Antibody edits against the JST12_15005 protein from Armatimonadota

The target is the putative regulatory protein JST12_15005 from Armatimonadota, and the chain shown may be only one domain of it. The binder is an antibody Fv, a heavy and a light variable domain, and each chain is numbered sequentially from its first residue. Every structure and every outcome below was computed by a structure prediction model; none has been tested in the laboratory.

Target: MSPILNVGFNNYVVTDKVVALVSSESAPMRRMVQILRKEGKVIDATQGRRTRSVLFTSGDGIVLSAISQETLAKRLTGGDNTVGESEEDEE

The site combines a helix and neighbouring strands. The helix offers greasy and charged residues side by side: A27, P28, M29, M32 and I35, with R31 (positive) and E39 (negative) among them. The strands add V19, A20, V22 and F56, and a nearby loop carries the acidic D60.

Starting design, heavy then light: VH: QVQLVESGGGVVKPGGSLRVSCVVSGFTSILQLIHWVRQAPGKGLEWVSSIFLAGNRINYAESVKGRFTISRDNAKNSLYLQMNSLRAEDTAVYYCARVLHLFTVGGDLDPWGQGTLVTVSS VL: QAVVTQPPSVSGAPGQRVIISCTGSGSNIGDDNSVHWYQQLPGTAPKLLIYGNNKRPSGVPDRFSGSKSGTSASLAITGLQAEDEADYYCQSVDDYFIAVFGGGTKLTVL

Structure prediction before any mutation:
């Protein structure tokens, strides 16, 4: 179990601080991201690419990733955490 | 299954204070979005306050801002609504209610507690 | 913020169909907002009846149905029964996840 999770483009979150990993596709989730961005509570790790997942942390905000929630879940459960943003987010 | 139970209601004079509580049992998560909703006798439902993300996103109805404070004790699975400077129009049954499908439909409330009555009377 | 409007009352005879309307604005009831419905029997807490515009929780009979079009939503009750006499509330959320309730509709079964 890695103490850090690669969320793309050499950005990392502390694994123990991830509370939920959610698809970015639903209307309520898109609205929540918009609200939290206006409040300055978004860490945007997408580098302008399409957001695929939202990570809720135990802190005050969220992390946006261009990596799918499925790929990030595989990394959390012992998958290859050294691969950058590219694995499933373009495929 | 999740249950919500309110307590702490009672009779208080105008200008007084009262704290109502909501205990969440069964299944809990810091990602729950929970609302306080009140209902004056013979009237409709009115949203009062909400809390999300372990207590760091809080909203209040304009009618209660500066007088009411919502807070959360995650260790006790409890929410609190501290009501100060109470007025006659604050007389209501106070419910807590959880958003059931937060990430898919957003905003649907299930379950509700049975409510606790707050009466503000001289 | 924006107001969601319901008729104060509707009535129907047993076996008939009634419709309760719920009208808002684009920020409350629009393409990206869901409408939920609650039944409140006298002396009890509200109970979720319809969520996500048209979905029924387990245990809600299929004679209750919901729909949304534009900035309006509707609750339809068919095969009206005496036990359906209650208050009905529609509810949406605004752009800040604040719950916005309609004023409620008292259903009388004649």

In the starting model, the heavy chain covers the strands. Heavy I30 and L31 sit on V19, L31 also reaches A20 and F56, and heavy F52, L53 and F103 gather around F56. Heavy N56 bonds to D60, and heavy R57 forms a salt bridge with E39. The light chain covers the helix through D32, Y96 and F97. This was the first working design.

The first variant combined heavy F52A with light F97W. Heavy F52 had packed against the target's M32 and F56, and light F97 against P28, R31, M32 and I35. The pair was predicted to be deleterious, so the working design stood. The model could not place the variant with confidence. Alanine gives up most of phenylalanine's greasy surface, which may have hurt, but the share of the bulkier tryptophan is unknown.

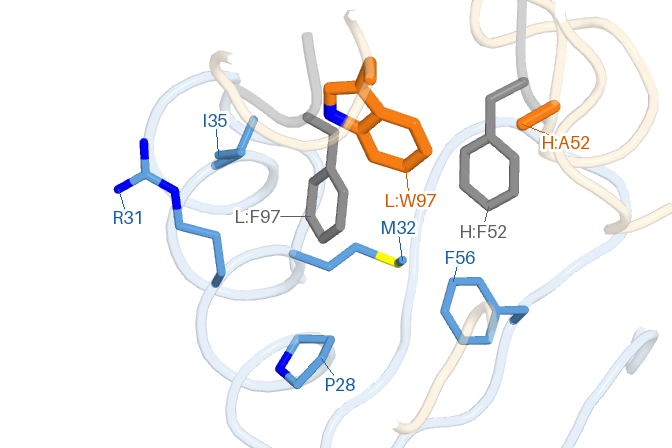
Heavy F52A and light F97W near target P28, R31, M32, I35 and F56, with the old side chain gray, the new one orange and the target's residues blue. Throughout, dashed lines are the polar contacts of just the one model drawn; some don't hold up in repeat predictions, and the text doesn't count them.

Next came heavy G106L with light Y96V. Heavy G106 made only slight contact with the target's P28, while light Y96 packed on I35. The modelled interaction got weaker, and the edits were dropped. No reliable pose emerged. Valine lacks tyrosine's ring and so has less to lay on I35, a plausible cost, though leucine's added bulk could equally be involved.

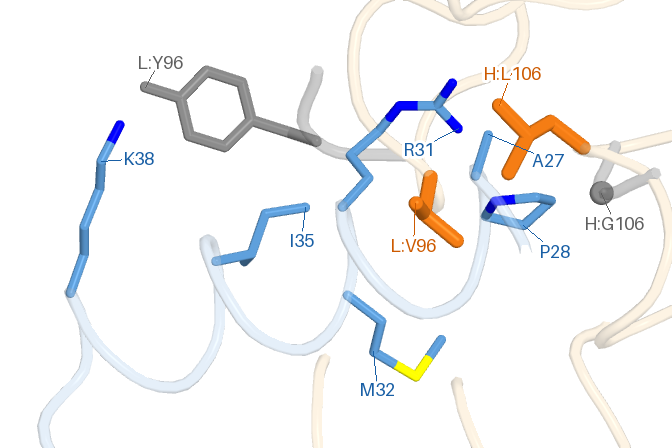
Light Y96V and heavy G106L, laid onto the earlier design's pose, near target A27, P28, R31, M32, I35 and K38.

Heavy G55N and light V93T were then tried together. Heavy G55, with no side chain, had no steady contact, and light V93 only brushed the target's R31. This variant was expected to be a stronger binder, and it became the working design. Heavy N55 now packed on D60, a polar side chain beside an acidic one, which may have helped. Light T93 made no steady contact. Elsewhere, heavy L31 gained V22, while heavy F103 gained P28 but lost V22 and F56. The pair was not separated.

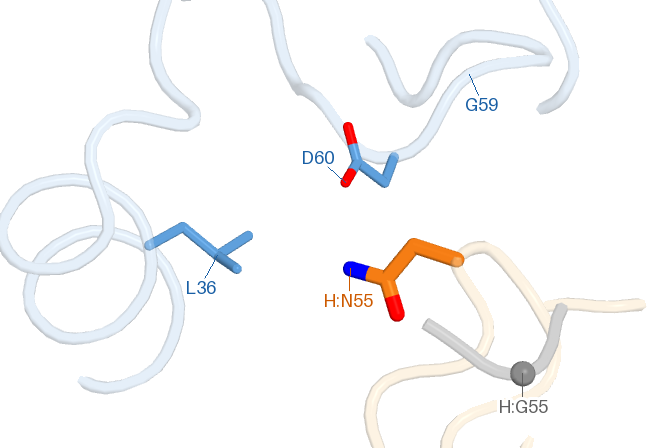
Heavy G55N near target L36, G59 and D60, with the old binder laid onto the new pose.

Heavy L31F was paired with heavy G106L. Heavy L31 was packing on the target's A20, V22 and F56, and heavy G106 still only grazed P28. Affinity was expected to fall sharply, and the working design was kept. The model gave no dependable placement. Phenylalanine is greasy too, so polarity is not the problem; its larger size may be, but G106L came along and blurs the reading.

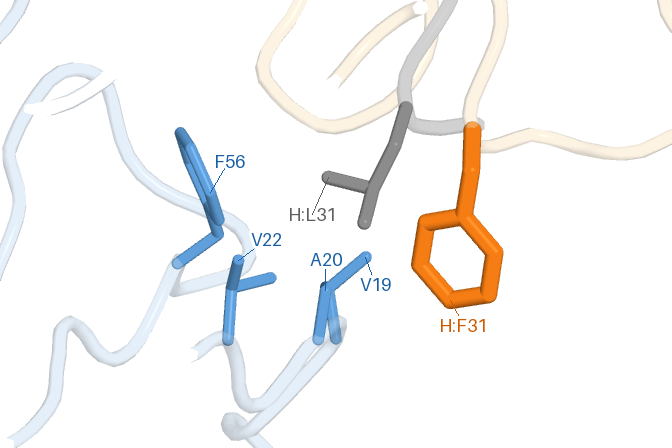
Heavy L31F near target V19, A20, V22 and F56.

Two neighbours in the light chain changed next: Y96F and F97P. Light Y96 packed on the target's I35, and light F97 on P28, R31, M32 and I35. The variant was predicted to be strongly deleterious and was set aside, again without a trustworthy pose. Proline has no aromatic ring to cover that stretch of helix, a likely loss, although the two edits cannot be told apart here.

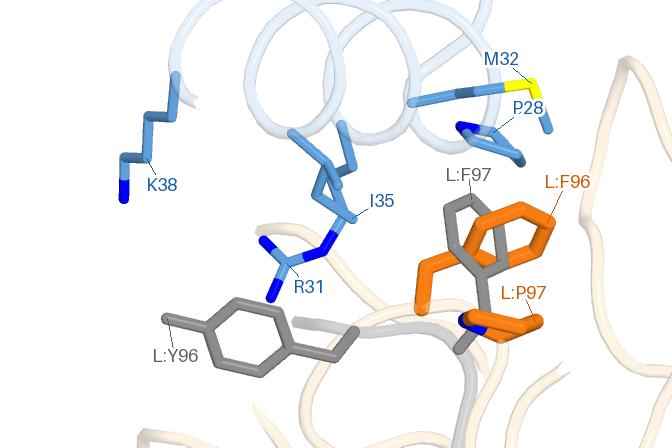
Light Y96F and F97P near target P28, R31, M32, I35 and K38.

Heavy T104E and light D32W followed. Heavy T104 lightly touched the target's S26 and P28. Light D32 packed on A27, and its backbone bonded to R31. Together they were predicted to be beneficial, and both were carried forward. Light W32 now packed on P28 and R31, and light D95 packed on R31 and bonded to it through its backbone. Heavy E104 merely skimmed P28. Tryptophan's broad ring probably offers more surface to the helix, but T104E was not tested apart from it.

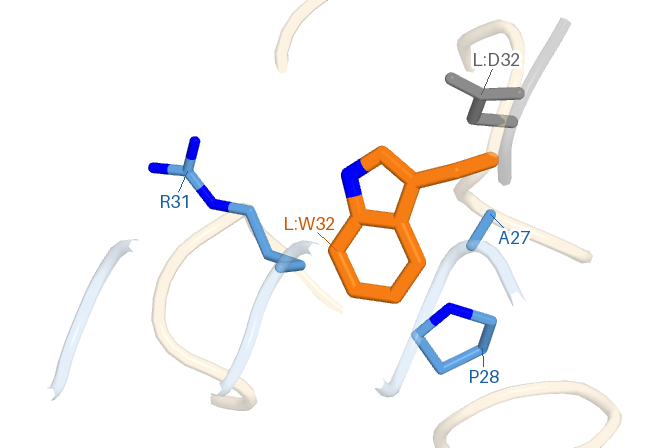
Light D32W near target A27, P28 and R31.

Heavy N55Q and light D95S were tested on this new base. Heavy N55 packed on the target's D60, and light D95 held R31 by packing and a backbone hydrogen bond. The modelled interaction became much weaker, so neither edit was retained. With no confident placement, the contacts say little. Serine removes a negative charge facing the positive R31, which may matter; glutamine's extra length is another candidate.

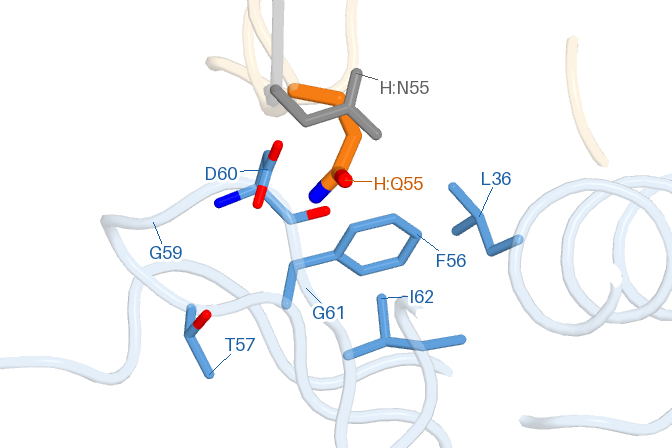
Heavy N55Q near target L36, F56, T57, G59, D60, G61 and I62.

Heavy V105Y came with light Y96E. Heavy V105 had little contact beyond a touch on the target's P28, and light Y96 packed on I35. This was expected to be a weaker binder, and the working design held. Heavy Y105 still just touched P28. Light E96 lost the I35 packing and sat near E39, and light D95 lost its backbone bond to R31. Two negative charges close together repel, a probable part of the cost.

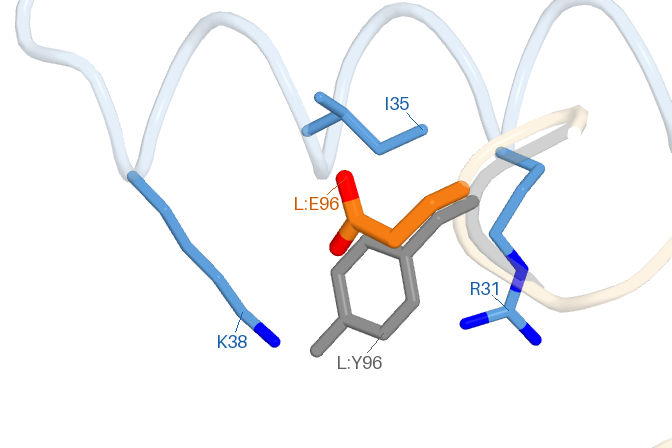
Light Y96E near target R31, I35 and K38.

Heavy F103M was made alone. Heavy F103 packed on the target's P28, M29 and M32, and its backbone bonded to S26. The edit was predicted to be strongly deleterious and went no further. The model found no pose it could stand behind. Methionine is also greasy, so what is missing is probably the aromatic ring.

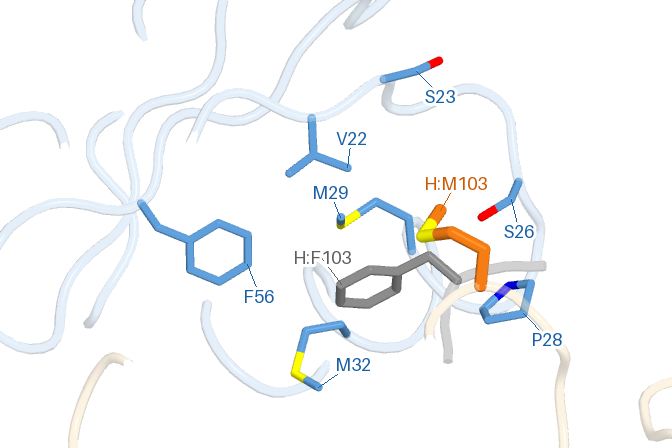
Heavy F103M, laid onto the earlier design's pose, near target V22, S23, S26, P28, M29, M32 and F56.

Heavy L31Y was another single edit, at a leucine packing on the target's A20, V22 and F56. It was expected to reduce affinity, and leucine stayed. Heavy Y31 kept A20 and V22 but lost F56. Tyrosine is larger and carries a polar hydroxyl, so it may suit this greasy patch less well.

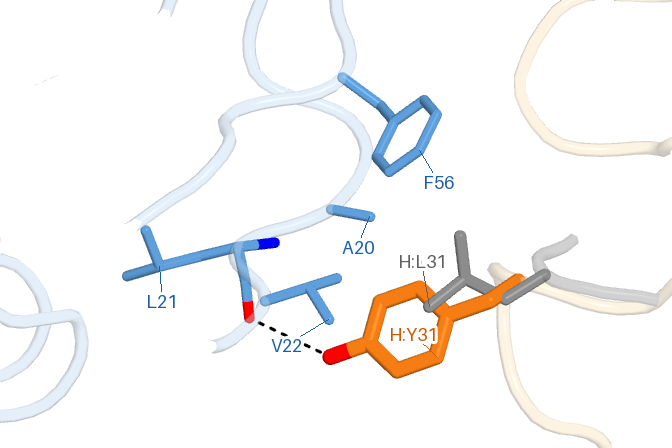
Heavy L31Y near target A20, L21, V22 and F56.

Heavy F103I was joined to light D95E. Heavy F103 had the same contacts as before, with P28, M29, M32 and S26, and light D95 still packed on and bonded to the target's R31. A much weaker binder was expected, leaving the working design unchanged. The pose was unreliable. Isoleucine, like methionine, lacks a ring. Glutamate keeps the charge of D95 but is longer, and its own effect stays hidden.

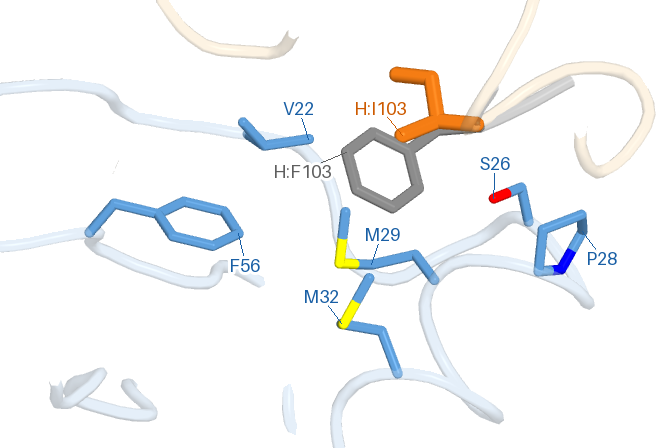
Heavy F103I near target V22, S26, P28, M29, M32 and F56.

Light F97L was tried by itself. Light F97 packed on the target's P28, R31, M32 and I35. The edit was predicted to be deleterious and was not kept. Light L97 held M32 and I35 but let go of P28 and R31, while light D95 gained a salt bridge with R31. That gain did not make up the difference, perhaps because leucine has no flat ring to cover as much of the helix.

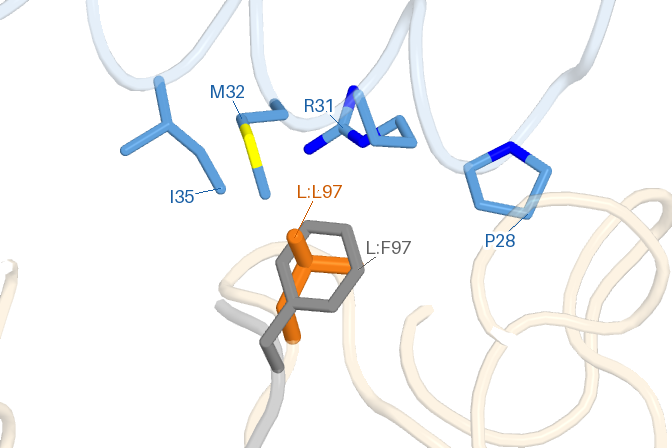
Light F97L near target P28, R31, M32 and I35.

Heavy F103I returned, now with heavy V105M. Heavy F103 was packing on the target's P28, M29 and M32 with its backbone bond to S26, and heavy V105 made slight contact with P28. Affinity was again expected to drop steeply, and the edits were rejected. No firm pose resulted. The loss of the ring at 103 is once more a reasonable suspect, with V105M unresolved.

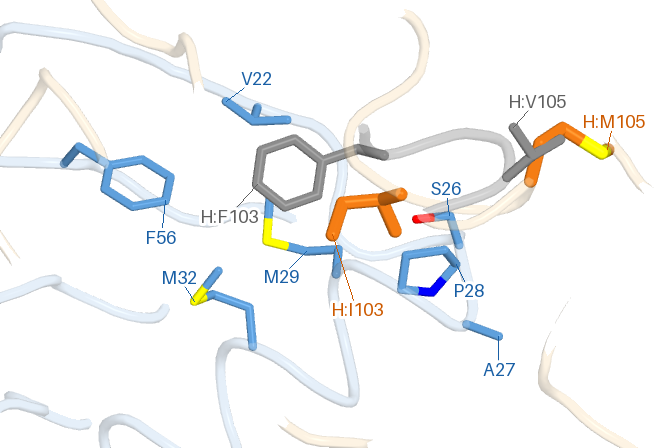
Heavy F103I and V105M, laid onto the earlier design's pose, near target V22, S26, A27, P28, M29, M32 and F56.

Heavy I30Q changed one residue, an isoleucine packing on the target's V19. The modelled interaction got far weaker, and isoleucine remained. The model could not settle the complex. Glutamine puts a polar amide where a greasy side chain had met valine, a likely mismatch.

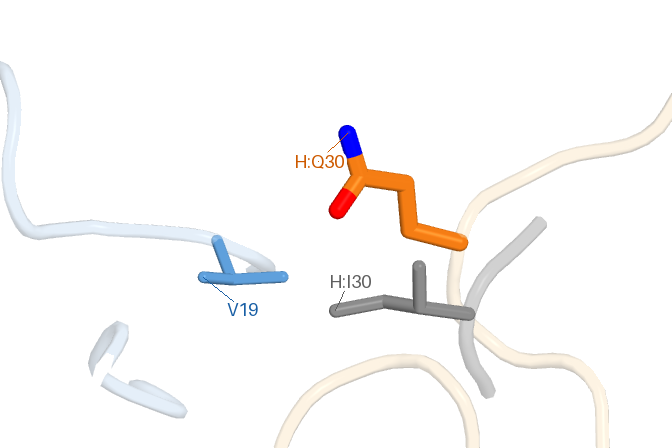
Heavy I30Q near target V19.

Heavy A54Y was also a single edit. Heavy A54 made only light contact with the target's F56, T57 and G59. The edit was predicted to be highly beneficial, by a wide margin, and became part of the working design. Heavy Y54 packed on F56, T57 and D60, and its side chain hydrogen-bonded to the backbone of T57 and G61. Tyrosine brings both a ring and a hydroxyl, which probably explains why it can do both jobs.

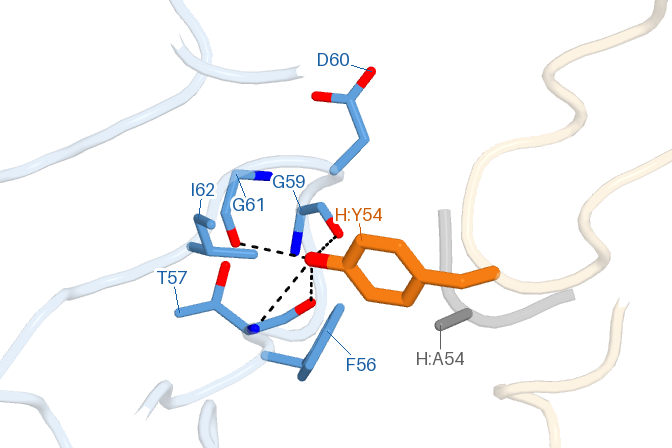
Heavy A54Y near target F56, T57, G59, D60, G61 and I62.

Heavy L31I and light D95Y were then combined. Heavy L31 packed on the target's A20 and F56, and light D95 packed on R31 and formed a salt bridge with it. The variant was expected to be a weaker binder, so it was not adopted. Yet heavy I31 kept its contacts and added V19, and light Y95 packed on R31 and I35 and bonded to Q34. What disappeared was the salt bridge, along with heavy F103's packing on M32 and light W32's on A27. Losing the charge pair is a plausible cause, not a proven one.

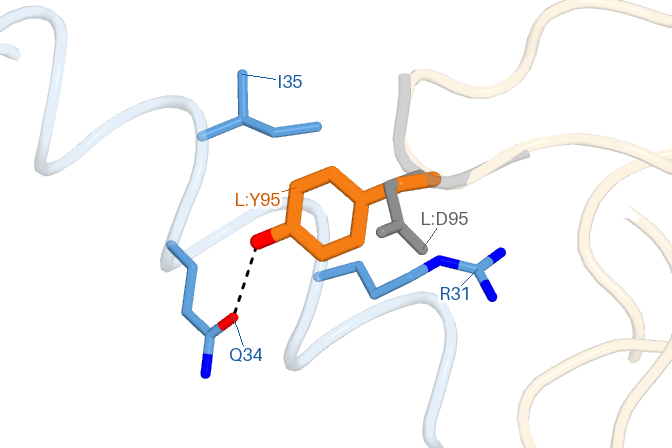
Light D95Y near target R31, Q34 and I35.

Heavy L102P was paired with light Y96F. Heavy L102 had slight contact with the target's P28, and light Y96 with I35. The pair was predicted to be deleterious, and the working design stood. The contacts do not explain this: light F96 packed on I35 more firmly, and heavy F52, Y54 and F103 gained F56, V19 and P28 respectively. Heavy P102 still only touched P28, though proline's rigidity could have disturbed the loop.

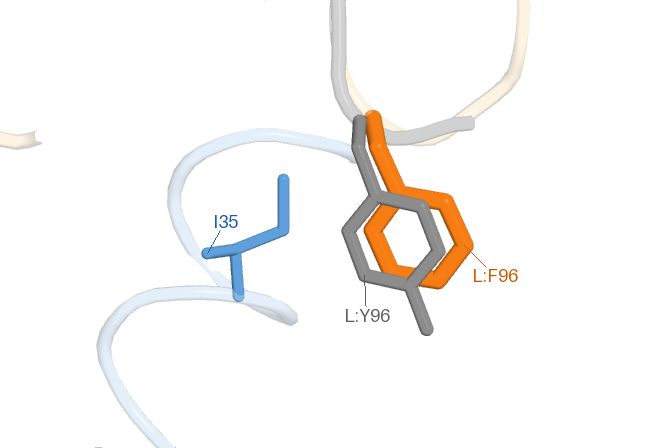
Light Y96F near target I35.

The best design overall is therefore the start plus heavy G55N, A54Y and T104E and light V93T and D32W. It is predicted to bind far better than the start, with moderate confidence in its modelled interface.

Best design, heavy then light: VH: QVQLVESGGGVVKPGGSLRVSCVVSGFTSILQLIHWVRQAPGKGLEWVSSIFLYNNRINYAESVKGRFTISRDNAKNSLYLQMNSLRAEDTAVYYCARVLHLFEVGGDLDPWGQGTLVTVSS VL: QAVVTQPPSVSGAPGQRVIISCTGSGSNIGDWNSVHWYQQLPGTAPKLLIYGNNKRPSGVPDRFSGSKSGTSASLAITGLQAEDEADYYCQSTDDYFIAVFGGGTKLTVL

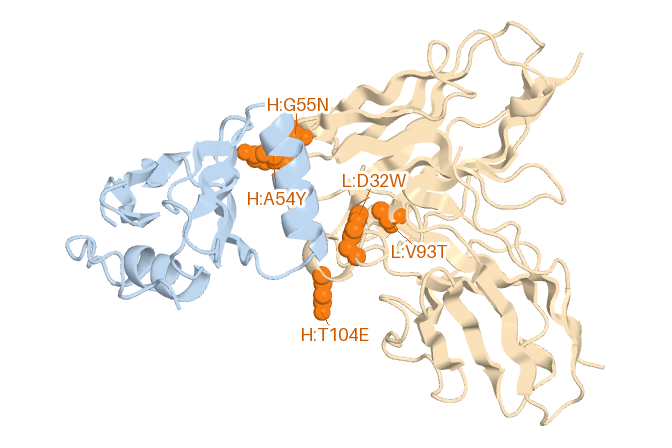
The whole complex, with the target pale blue, the binder pale orange, and the side chains that differ from the start shown as orange spheres.

Taken together, the predictions favor a binder that meets greasy strands with greasy side chains. Heavy 30 should stay hydrophobic against V19, since glutamine alone was very costly. Heavy 31 favors leucine against A20 and F56: tyrosine alone was worse, while phenylalanine and isoleucine failed only in company. Heavy 103 wants phenylalanine, as methionine alone and isoleucine in two pairs all did much worse. The clearest gain is tyrosine at heavy 54, which packs on F56 and bonds to the T57 and G61 backbone. Asparagine at heavy 55 suits D60, though it arrived with another edit.

On the helix, light 97 favors phenylalanine; leucine alone was worse, and tryptophan and proline fared badly in pairs. Tryptophan at light 32 looks useful over P28 and R31, with the same doubt about its partner. Aspartate at light 95 seems best kept opposite R31, because serine, glutamate and tyrosine all came in losing pairs. At light 96, tyrosine was never bettered, but no variant tested it alone; avoiding a negative charge near E39 is sensible. Heavy R57, which pairs with E39, was never varied, and its charge is worth keeping.